Our target is a colicin D immunity protein domain-containing protein, used here with this sequence: MSIDLINLAKSAAKKEITADDFETKFFEGWRLEGESGVLAKDSKNIADCLYVIFDLAERYTSHPDRESYELDERALRAELEKALKNHGFL

Our starting binder is an antibody Fv: VH: QVQLVQSGAEVKKPGASVKVSCKASGYNFLLAYIHWVRQAPGQGLEWMGYISPLYGFSKYAQNFQDRVTMTRDTSISTAYMELSRLRSDDTAVYYCARGVHLLSIYGAFAYWGQGTTVTVSS VL: DIVMSQSPSSLSASVGDRVTITCKSSQSLYDSKLRKNRLAWYQQKPGKSPKLLIYWASTRASGVPDRFSGSGSGTDFTLTISSLQPEDFATYYCQQYSKGVTFGQGTKLEIK

This is the structural model for those sequences.
């Protein structure tokens, strides 16, 4: 179960970790769970939420020269909170 | 099984517009970007842009920026590409495509529509 | 934009031959977050949609025979067909998906 990735996103939404730490740990966890096949075993609701979170993490940048589709830390946290609430994890 | 089914062939005159549809099934339409790619007769593949079904934002390739509009209707899992002010060199097969996994904006396209032939002639 | 250059533009080969097609990008395609190169290979036959062969530079797509392999990293990538079959005569495209999407101009593989 990829509940650890959901809990990581909760921590980021609550400002318990930095957006950069979230990005690093999320992609590390994603790579490990993808390689082990854990992501393929998630419930539909968990999987759908994680795909939204993956999109948000990939669009996040700490660089000030961001494209219109990219997110800063404030936008990332707001969108993470929205995704978690929409899937029943907040 | 993921499917992308496109609207039928169109014949248009220069200066007209065309709107091609792409109906998705077999996955959650909101969770994957839809890309549009065209191919003129005897030519390579040319990327046109994408739309996010979840958020509704789009990005267009530079060459199409002023003539293309990509939209979606989430109630029927359908994406649209409209190309305006058509020219004879817009004659091509137009494809919609989706990435291998529900992973990111830019991906490798495992799923393609069957293509929609648009012919622009006087 | 990232420019993709394929070579050769065309080649003739016989059934059973080993074929290599190369693709060079104007910028590195390596994604340090995922530790993968954002490159794909496609096969296309006349009148058909492109078929994904390889993604992440070296991962075979589902249902693709193991005679197709991808290699390379950074800016230099290769598609190899280890023993050509009659059904492999087609046009092949590389694609980057690191920043936007760009296709190579294609390589037409013809029967000798």
């Amino acid at each position: 179960m990829s509940i650890d990735l959901i809990n990581l996103a909760k921590s980021a939404a609550k400002k318990e970790i930095t957006a950069d730490d979230f990005e690093t740990k999320f992609f590390e966890g994603w790579r490990l769970e993808g390689e082990s096949g854990v992501l393929a075993k998630d419930s539909k609701n968990i999987a759908d939420c994680l795909y939204v979170i993956f999109d948000l993490a990939e669009r996040y940048t700490s660089h000030p020269d961001r494209e219109s589709y990219e997110l800063d830390e404030r936008a990332l946290r707001a969108e993470l909170e929205k995704a978690l609430k929409n899937h029943g994890f907040l | 099984q993921v499917q992308l089914v496109q609207s039928g062939a169109e014949v248009k005159k220069p200066g007209a517009s065309v709107k091609v549809s792409c109906k998705a099934s077999g996955y959650n339409f909101l969770l994957a970007y839809i890309h549009w790619v065209r191919q003129a007769p005897g030519q390579g593949l040319e990327w046109m842009g994408y739309i996010s079904p979840l958020y509704g934002f789009s990005k267009y390739a530079q060459n199409f920026q002023d003539r293309v509009t990509m939209t979606r209707d989430t109630s029927i899992s359908t994406a649209y590409m409209e190309l305006s002010r058509l020219r004879s060199d817009d004659t091509a097969v137009y494809y919609c495509a989706r990435g291998v996994h529900l992973l990111s904006i830019y991906g490798a396209f495992a799923y393609w529509g069957q293509g929609t032939t648009v012919t622009v002639s006087s | 934009d990232i420019v993709m250059s394929q070579s050769p533009s065309s080649l003739s080969a016989s059934v059973g031959d080993r074929v290599t097609i190369t693709c060079k990008s104007s910028q590195s395609l390596y994604d340090s977050k995922l530790r993968k190169n954002r490159l794909a290979w496609y096969q296309q036959k006349p009148g058909k949609s492109p078929k994904l062969l390889i993604y992440w530079a070296s991962t075979r797509a589902s249902g693709v025979p193991d005679r197709f392999s991808g290699s390379g990293s950074g800016t230099d990538f290769t598609l190899t067909i280890s023993s050509l079959q009659p059904e492999d005569f087609a046009t092949y495209y590389c694609q980057q998906y690191s920043k936007g999407v760009t296709f190579g101009q294609g390589t037409k593989l013809e029967i000798k």

The site is mostly helical. The target presents acidic Glu23, Asp48, Asp55 and Glu58, aromatic Phe27, Tyr51 and Phe54, and basic Arg31 and Arg59, while Tyr60, Glu67 and Tyr69 lie in loops. Facing them are the three heavy CDR loops and CDR-L1. Binder residues are labelled heavy or light and numbered sequentially along each chain. All structures and binding outcomes here are computed, not measured.

We begin by changing heavy Leu31 to Asn in CDR-H1 and heavy Phe57 to Glu in CDR-H2, and the modelled interface deteriorates. The leucine rests against target Asp48, the phenylalanine against target Arg59 and Tyr69. Polar replacements probably sacrifice some packing, though the variant cannot be placed reliably. The start remains the running best.

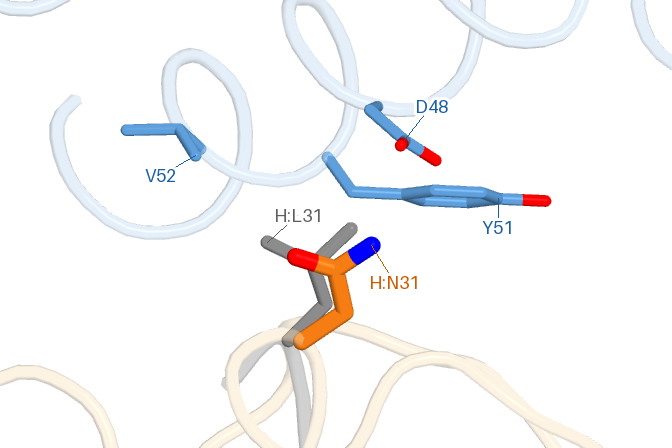
Heavy Leu31 (gray) to Asn (orange), overlaid on the earlier pose, with target Asp48, Tyr51 and Val52 (blue). These views use one predicted model apiece and draw its polar contacts as dashes; only those that persist from model to model count as bonds in the text.

With heavy Ser104 to Lys, in CDR-H3, the modelled interface also deteriorates. The serine hydrogen-bonds to target Glu58. Lysine might seem a natural partner for that acid, but no dependable pose emerges; perhaps it fits poorly in this version of the loop.

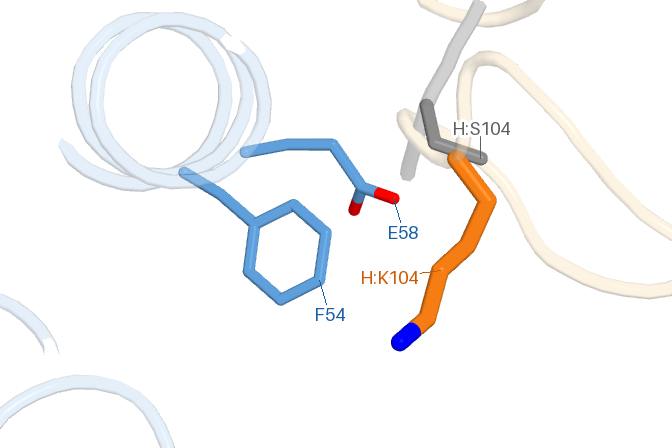
Heavy Ser104 to Lys, beside target Phe54 and Glu58.

Next come heavy Leu31 to Asp and heavy Leu103 to Val, and the modelled interface deteriorates. Heavy Leu103, in CDR-H3, lies against target Trp30, Tyr51 and Phe54. The new geometry is uncertain: valine may fit those rings less well, or the aspartate may repel target Asp48.

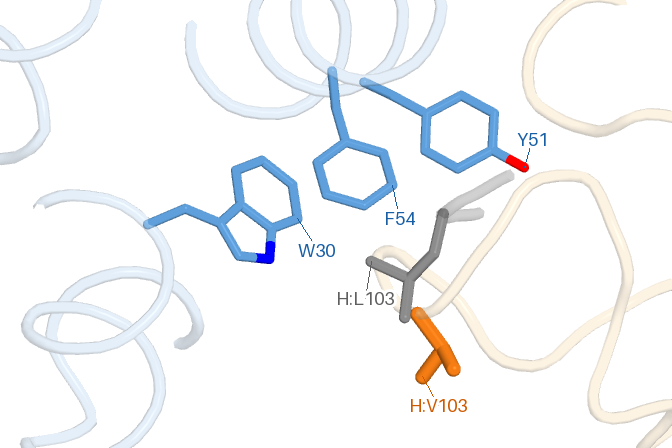
Heavy Leu103 to Val, with target Trp30, Tyr51 and Phe54.

Changing heavy Leu54 to Lys and light Leu34 to His leaves the modelled interface about level, so we keep the start. Heavy Leu54, in CDR-H2, only grazes target Val52, while light Leu34, in CDR-L1, meets target Phe27 and Phe54. Without a trustworthy pose, contacts cannot explain this tolerance.

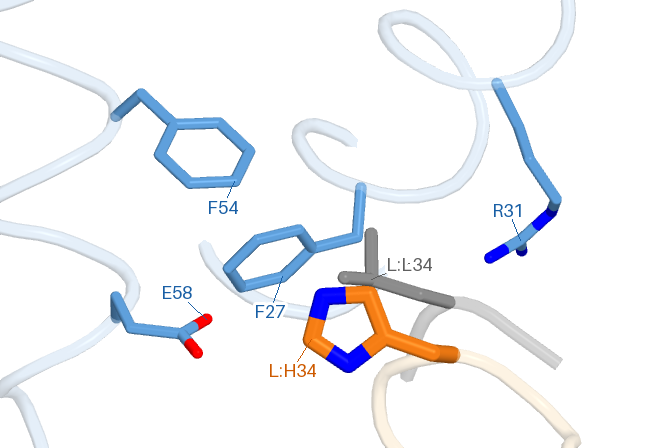
Light Leu34 to His, among target Phe27, Arg31, Phe54 and Glu58.

Now take light Lys33 to Arg, in CDR-L1: the modelled interface improves greatly. The lysine already forms a salt bridge with target Glu23, leans on target Phe27 and makes a backbone hydrogen bond to target Arg31. Arginine keeps all this, adding packing against target Glu23 and hydrogen bonds to the backbone of target Ala57 and Glu58. Its broad guanidinium group apparently serves several acceptors at once. This becomes the running best.

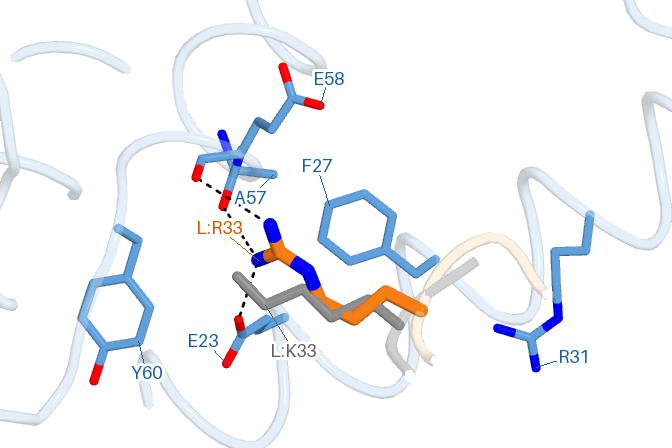
Light Lys33 to Arg, with target Glu23, Phe27, Arg31, Ala57, Glu58 and Tyr60.

On that background, heavy Ser104 to Met makes the modelled interface deteriorate sharply. Methionine lacks the hydroxyl that bonds to target Glu58 and needs more room. Either could matter in this setting, but the pose is unresolved.

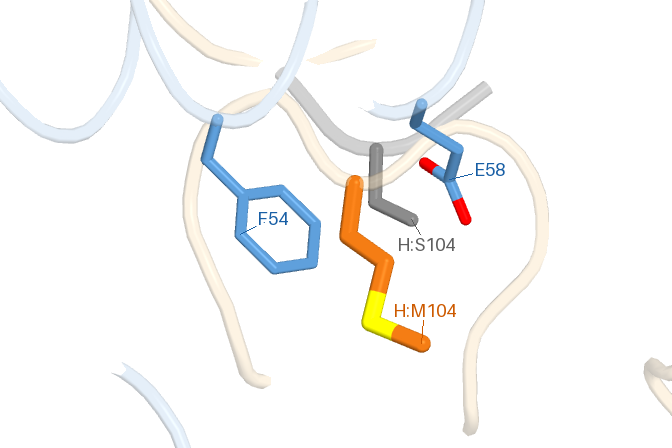
Heavy Ser104 to Met, near target Phe54 and Glu58.

When we change heavy Ile105 to Glu, the modelled interface again deteriorates badly. This CDR-H3 isoleucine sits against target Arg59 and Tyr69. Glutamate could in principle pair with the arginine, yet no reliable pose results, suggesting that nonpolar contact matters more here.

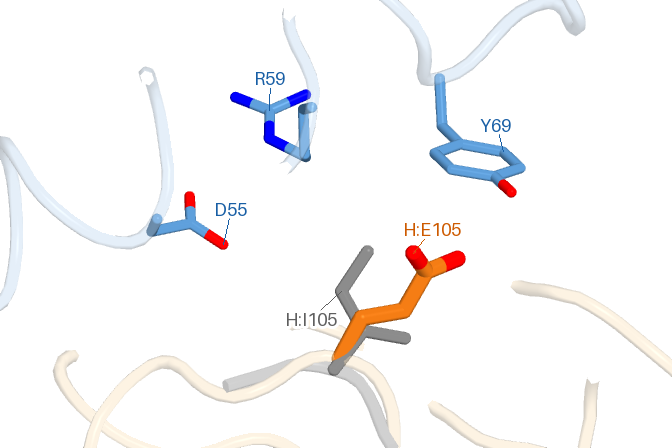
Heavy Ile105 to Glu, overlaid on the earlier pose, with target Asp55, Arg59 and Tyr69.

Pair heavy Tyr33 to Lys with heavy Phe57 to Tyr, and the modelled interface deteriorates. In CDR-H1, packing and a hydrogen bond with target Asp55 give way to a salt bridge. Heavy Tyr57 keeps the old ring contacts and adds a hydrogen bond to target Arg59, and heavy Lys59 gains a salt bridge with target Glu67. However, heavy Ser104 and light Arg33 lose their hydrogen bonds to target Glu58 and Arg31, respectively. The losses seem to outweigh the gains.

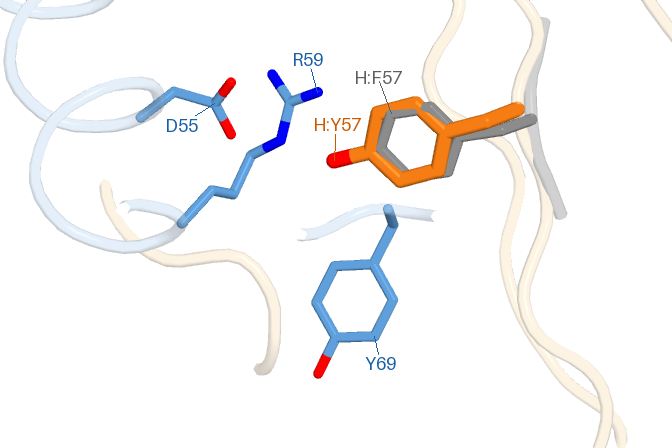
Heavy Phe57 to Tyr, facing target Asp55, Arg59 and Tyr69.

With heavy Leu103 to Gly and light Asp31 to Ser, the modelled interface improves. The leucine, by now against target Tyr51, Val52 and Asp55, yields to a glycine that only skims the surface. In CDR-L1, the serine makes no lasting contact but removes a negative charge near target Glu58. Heavy Leu31 and heavy Leu54 gain packing against target Tyr51 and Val52, respectively, although heavy Ser104 loses its hydrogen bond and light Leu34 leaves target Phe27. Reduced repulsion, a more flexible loop, or both could be responsible. We carry both changes forward.

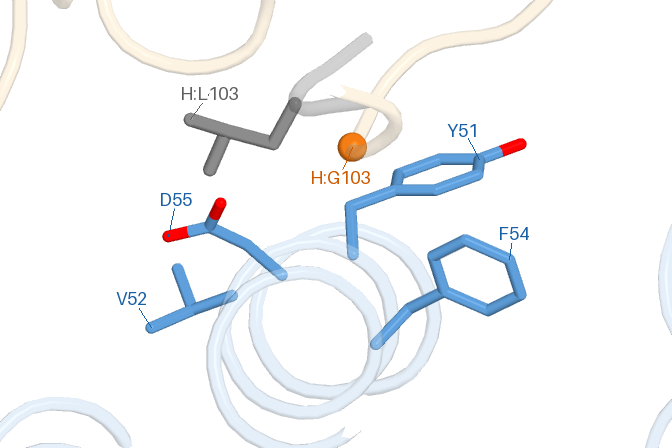
Heavy Leu103 to Gly, with target Tyr51, Val52, Phe54 and Asp55.

From there we try heavy Gly103 to Lys and heavy Ile105 to Tyr, and the modelled interface deteriorates steeply. The isoleucine contacts target Arg59 and Tyr69 while its backbone bonds to target Glu58. Extra bulk at either position may disturb this arrangement, though we have no firm structure to check.

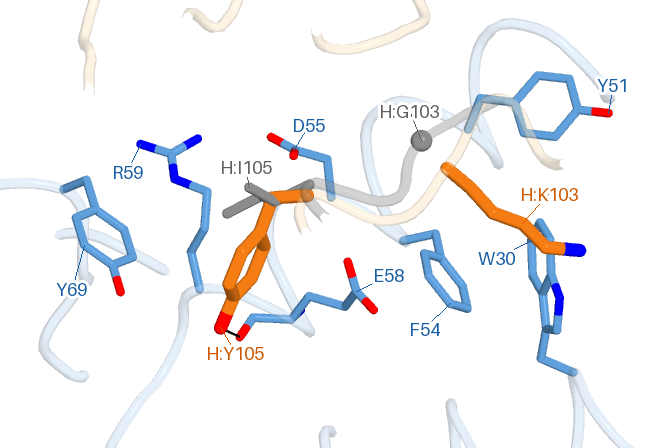
Heavy Gly103 to Lys and heavy Ile105 to Tyr, with target Tyr51, Phe54, Glu58, Arg59 and Tyr69.

Changing heavy Gly103 to Leu and light Arg33 to Lys restores two starting residues, and the modelled interface deteriorates greatly. In the running best, the arginine reaches the backbone of target Ala57, Glu58 and Tyr60. Lysine probably cannot sustain that network, but the pose is uncertain and the leucine may contribute.

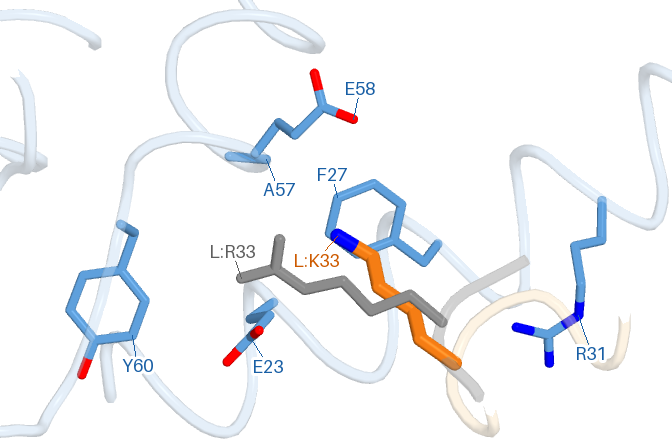
Light Arg33 to Lys, overlaid on the earlier pose, with target Glu23, Phe27, Ala57, Glu58 and Tyr60.

For heavy Lys59 to Asp with light Arg35 to Gln, the modelled interface is essentially unchanged. CDR-H2 loses its salt bridge with target Glu67, while CDR-L1 sheds a positive charge beside target Arg31 and still touches it. Heavy Ser104 and light Leu34 recover their lost contacts. These effects may cancel, and the running best stays.

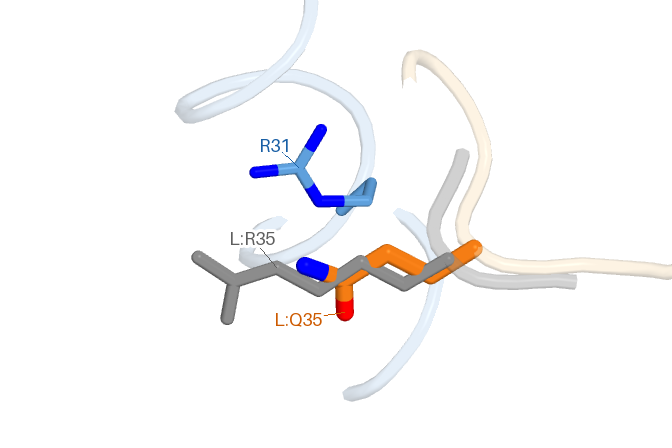
Light Arg35 to Gln, next to target Arg31.

Heavy Gly103 to Ile together with light Arg33 to Ala makes the modelled interface deteriorate severely. Alanine can supply neither the salt bridge to target Glu23 nor the bonds to the target backbone, and isoleucine may crowd CDR-H3. The variant finds no convincing placement.

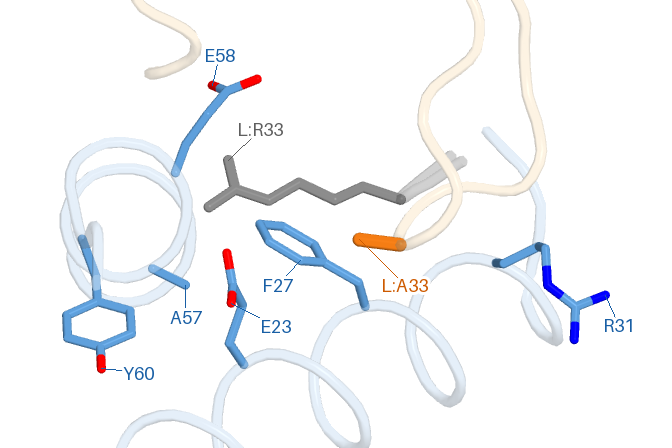
Light Arg33 to Ala, with target Glu23, Phe27, Ala57, Glu58 and Tyr60.

In CDR-H2 we change heavy Leu54 to Pro and heavy Phe57 to Ser; the modelled interface deteriorates sharply. The original pair covers target Val52, Arg59 and Tyr69. Serine removes a ring and proline may distort the loop, though the resulting contacts cannot be assigned.

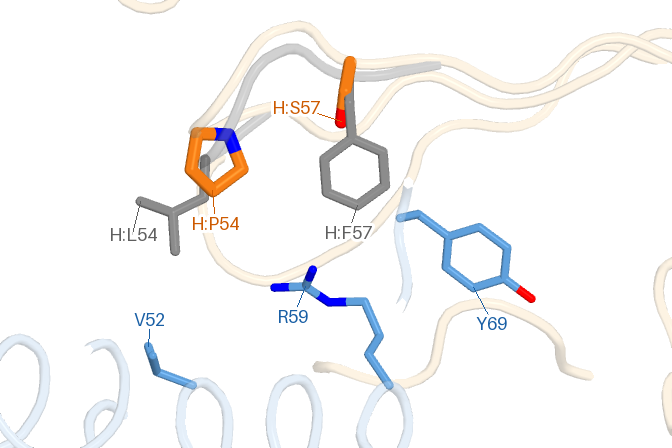
Heavy Leu54 to Pro and heavy Phe57 to Ser, overlaid on the earlier pose, with target Val52, Arg59 and Tyr69.

With heavy Ser104 to Leu and heavy Ile105 to Phe, the modelled interface deteriorates greatly. The new leucine settles against target Phe54, which serine only brushes. But the phenylalanine loses the isoleucine's contacts with target Arg59 and Tyr69 and its backbone bond to target Glu58, and heavy Leu31 leaves target Tyr51. Hydrophobicity alone seems insufficient at heavy position 105.

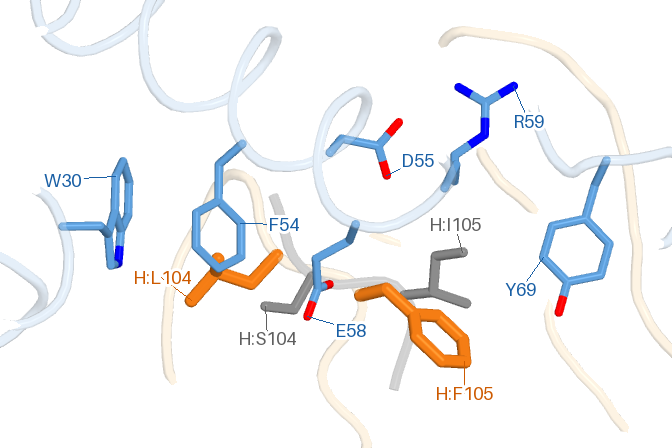
Heavy Ser104 to Leu and heavy Ile105 to Phe, with target Phe54, Glu58, Arg59 and Tyr69.

Combine heavy Tyr55 to Phe with heavy Ser104 to Met, and the modelled interface improves, giving a new running best. In CDR-H2, the tyrosine contacts target Arg59, whereas phenylalanine also lies against target Asp55 and Leu56. The methionine meets target Phe54, a good partner for its flexible, nonpolar side chain. Meanwhile heavy Ile105 loses packing with target Tyr69, and light Arg33 with target Glu23. Recall that this methionine fares badly in an earlier variant. Neighbouring heavy Gly103 may now make room for it, or heavy Phe55 may offset its cost.

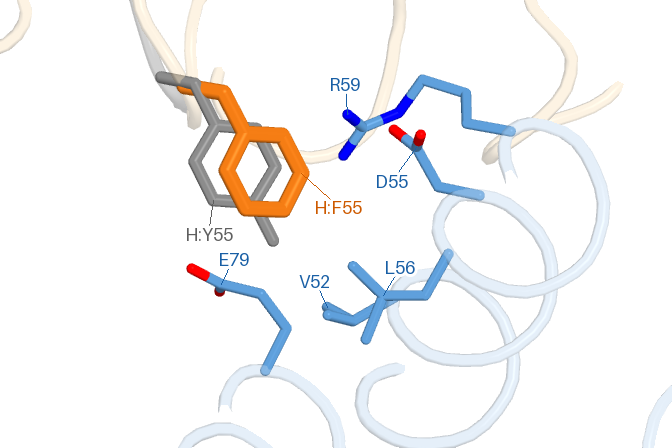
Heavy Tyr55 to Phe, among target Val52, Asp55, Leu56, Arg59 and Glu79.

Changing light Arg35 to Leu and light Thr59 to Ser improves the modelled interface, and we keep both. Leucine still rests against target Arg31, without the like charge. Nearby, light Arg33 regains packing with target Glu58 and hydrogen bonds to the backbone of target Ala57 and Tyr60. Light position 59, in CDR-L2, has no stable target contact before or after, so charge relief is the likelier explanation, although the changes are not tested separately.

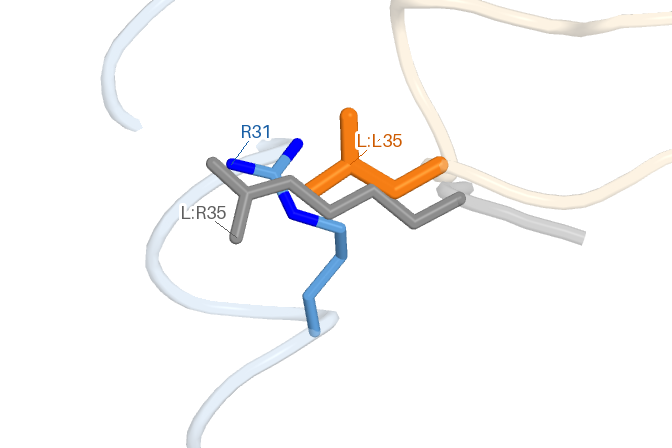
Light Arg35 to Leu, beside target Arg31.

That variant is the overall best, with a confidently modelled interface that is greatly improved over the start. It carries heavy Phe55, Gly103 and Met104, and light Ser31, Arg33, Leu35 and Ser59: VH: QVQLVQSGAEVKKPGASVKVSCKASGYNFLLAYIHWVRQAPGQGLEWMGYISPLFGFSKYAQNFQDRVTMTRDTSISTAYMELSRLRSDDTAVYYCARGVHLGMIYGAFAYWGQGTTVTVSS VL: DIVMSQSPSSLSASVGDRVTITCKSSQSLYSSRLLKNRLAWYQQKPGKSPKLLIYWASSRASGVPDRFSGSGSGTDFTLTISSLQPEDFATYYCQQYSKGVTFGQGTKLEIK

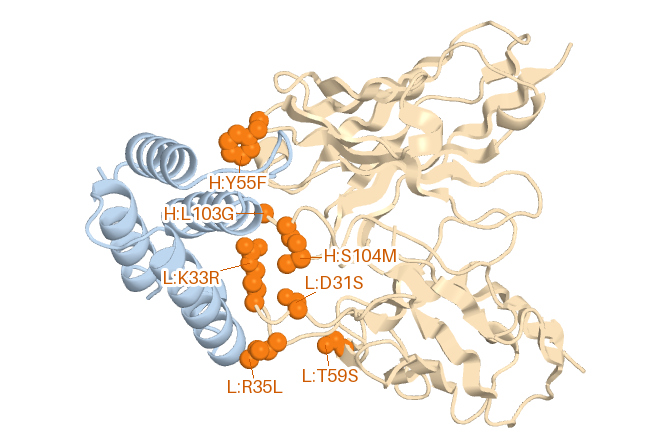
The final complex, with the target pale blue, the binder pale orange and side chains that differ from the start as orange spheres.

So what does this target want? Most clearly, the predictions favor arginine at light 33, linking target Glu23 and Phe27 to the backbone around target Glu58. On evidence from paired changes, they also favor uncharged residues at light 31 and 35, glycine at heavy 103, and phenylalanine at heavy 55 alongside methionine at heavy 104.

The favored design retains heavy Tyr33 on target Asp55, heavy Phe57 and Ile105 on target Arg59 and Tyr69, and leucines against target Tyr51, Val52 and Phe54. Salt bridges join heavy Lys59 to target Glu67 and light Arg38 to target Glu58. The predictions argue against like charges across the interface, polar residues without a ring at heavy 57, acidic or aromatic residues at heavy 105, and long side chains at heavy 104 while heavy 103 is still leucine.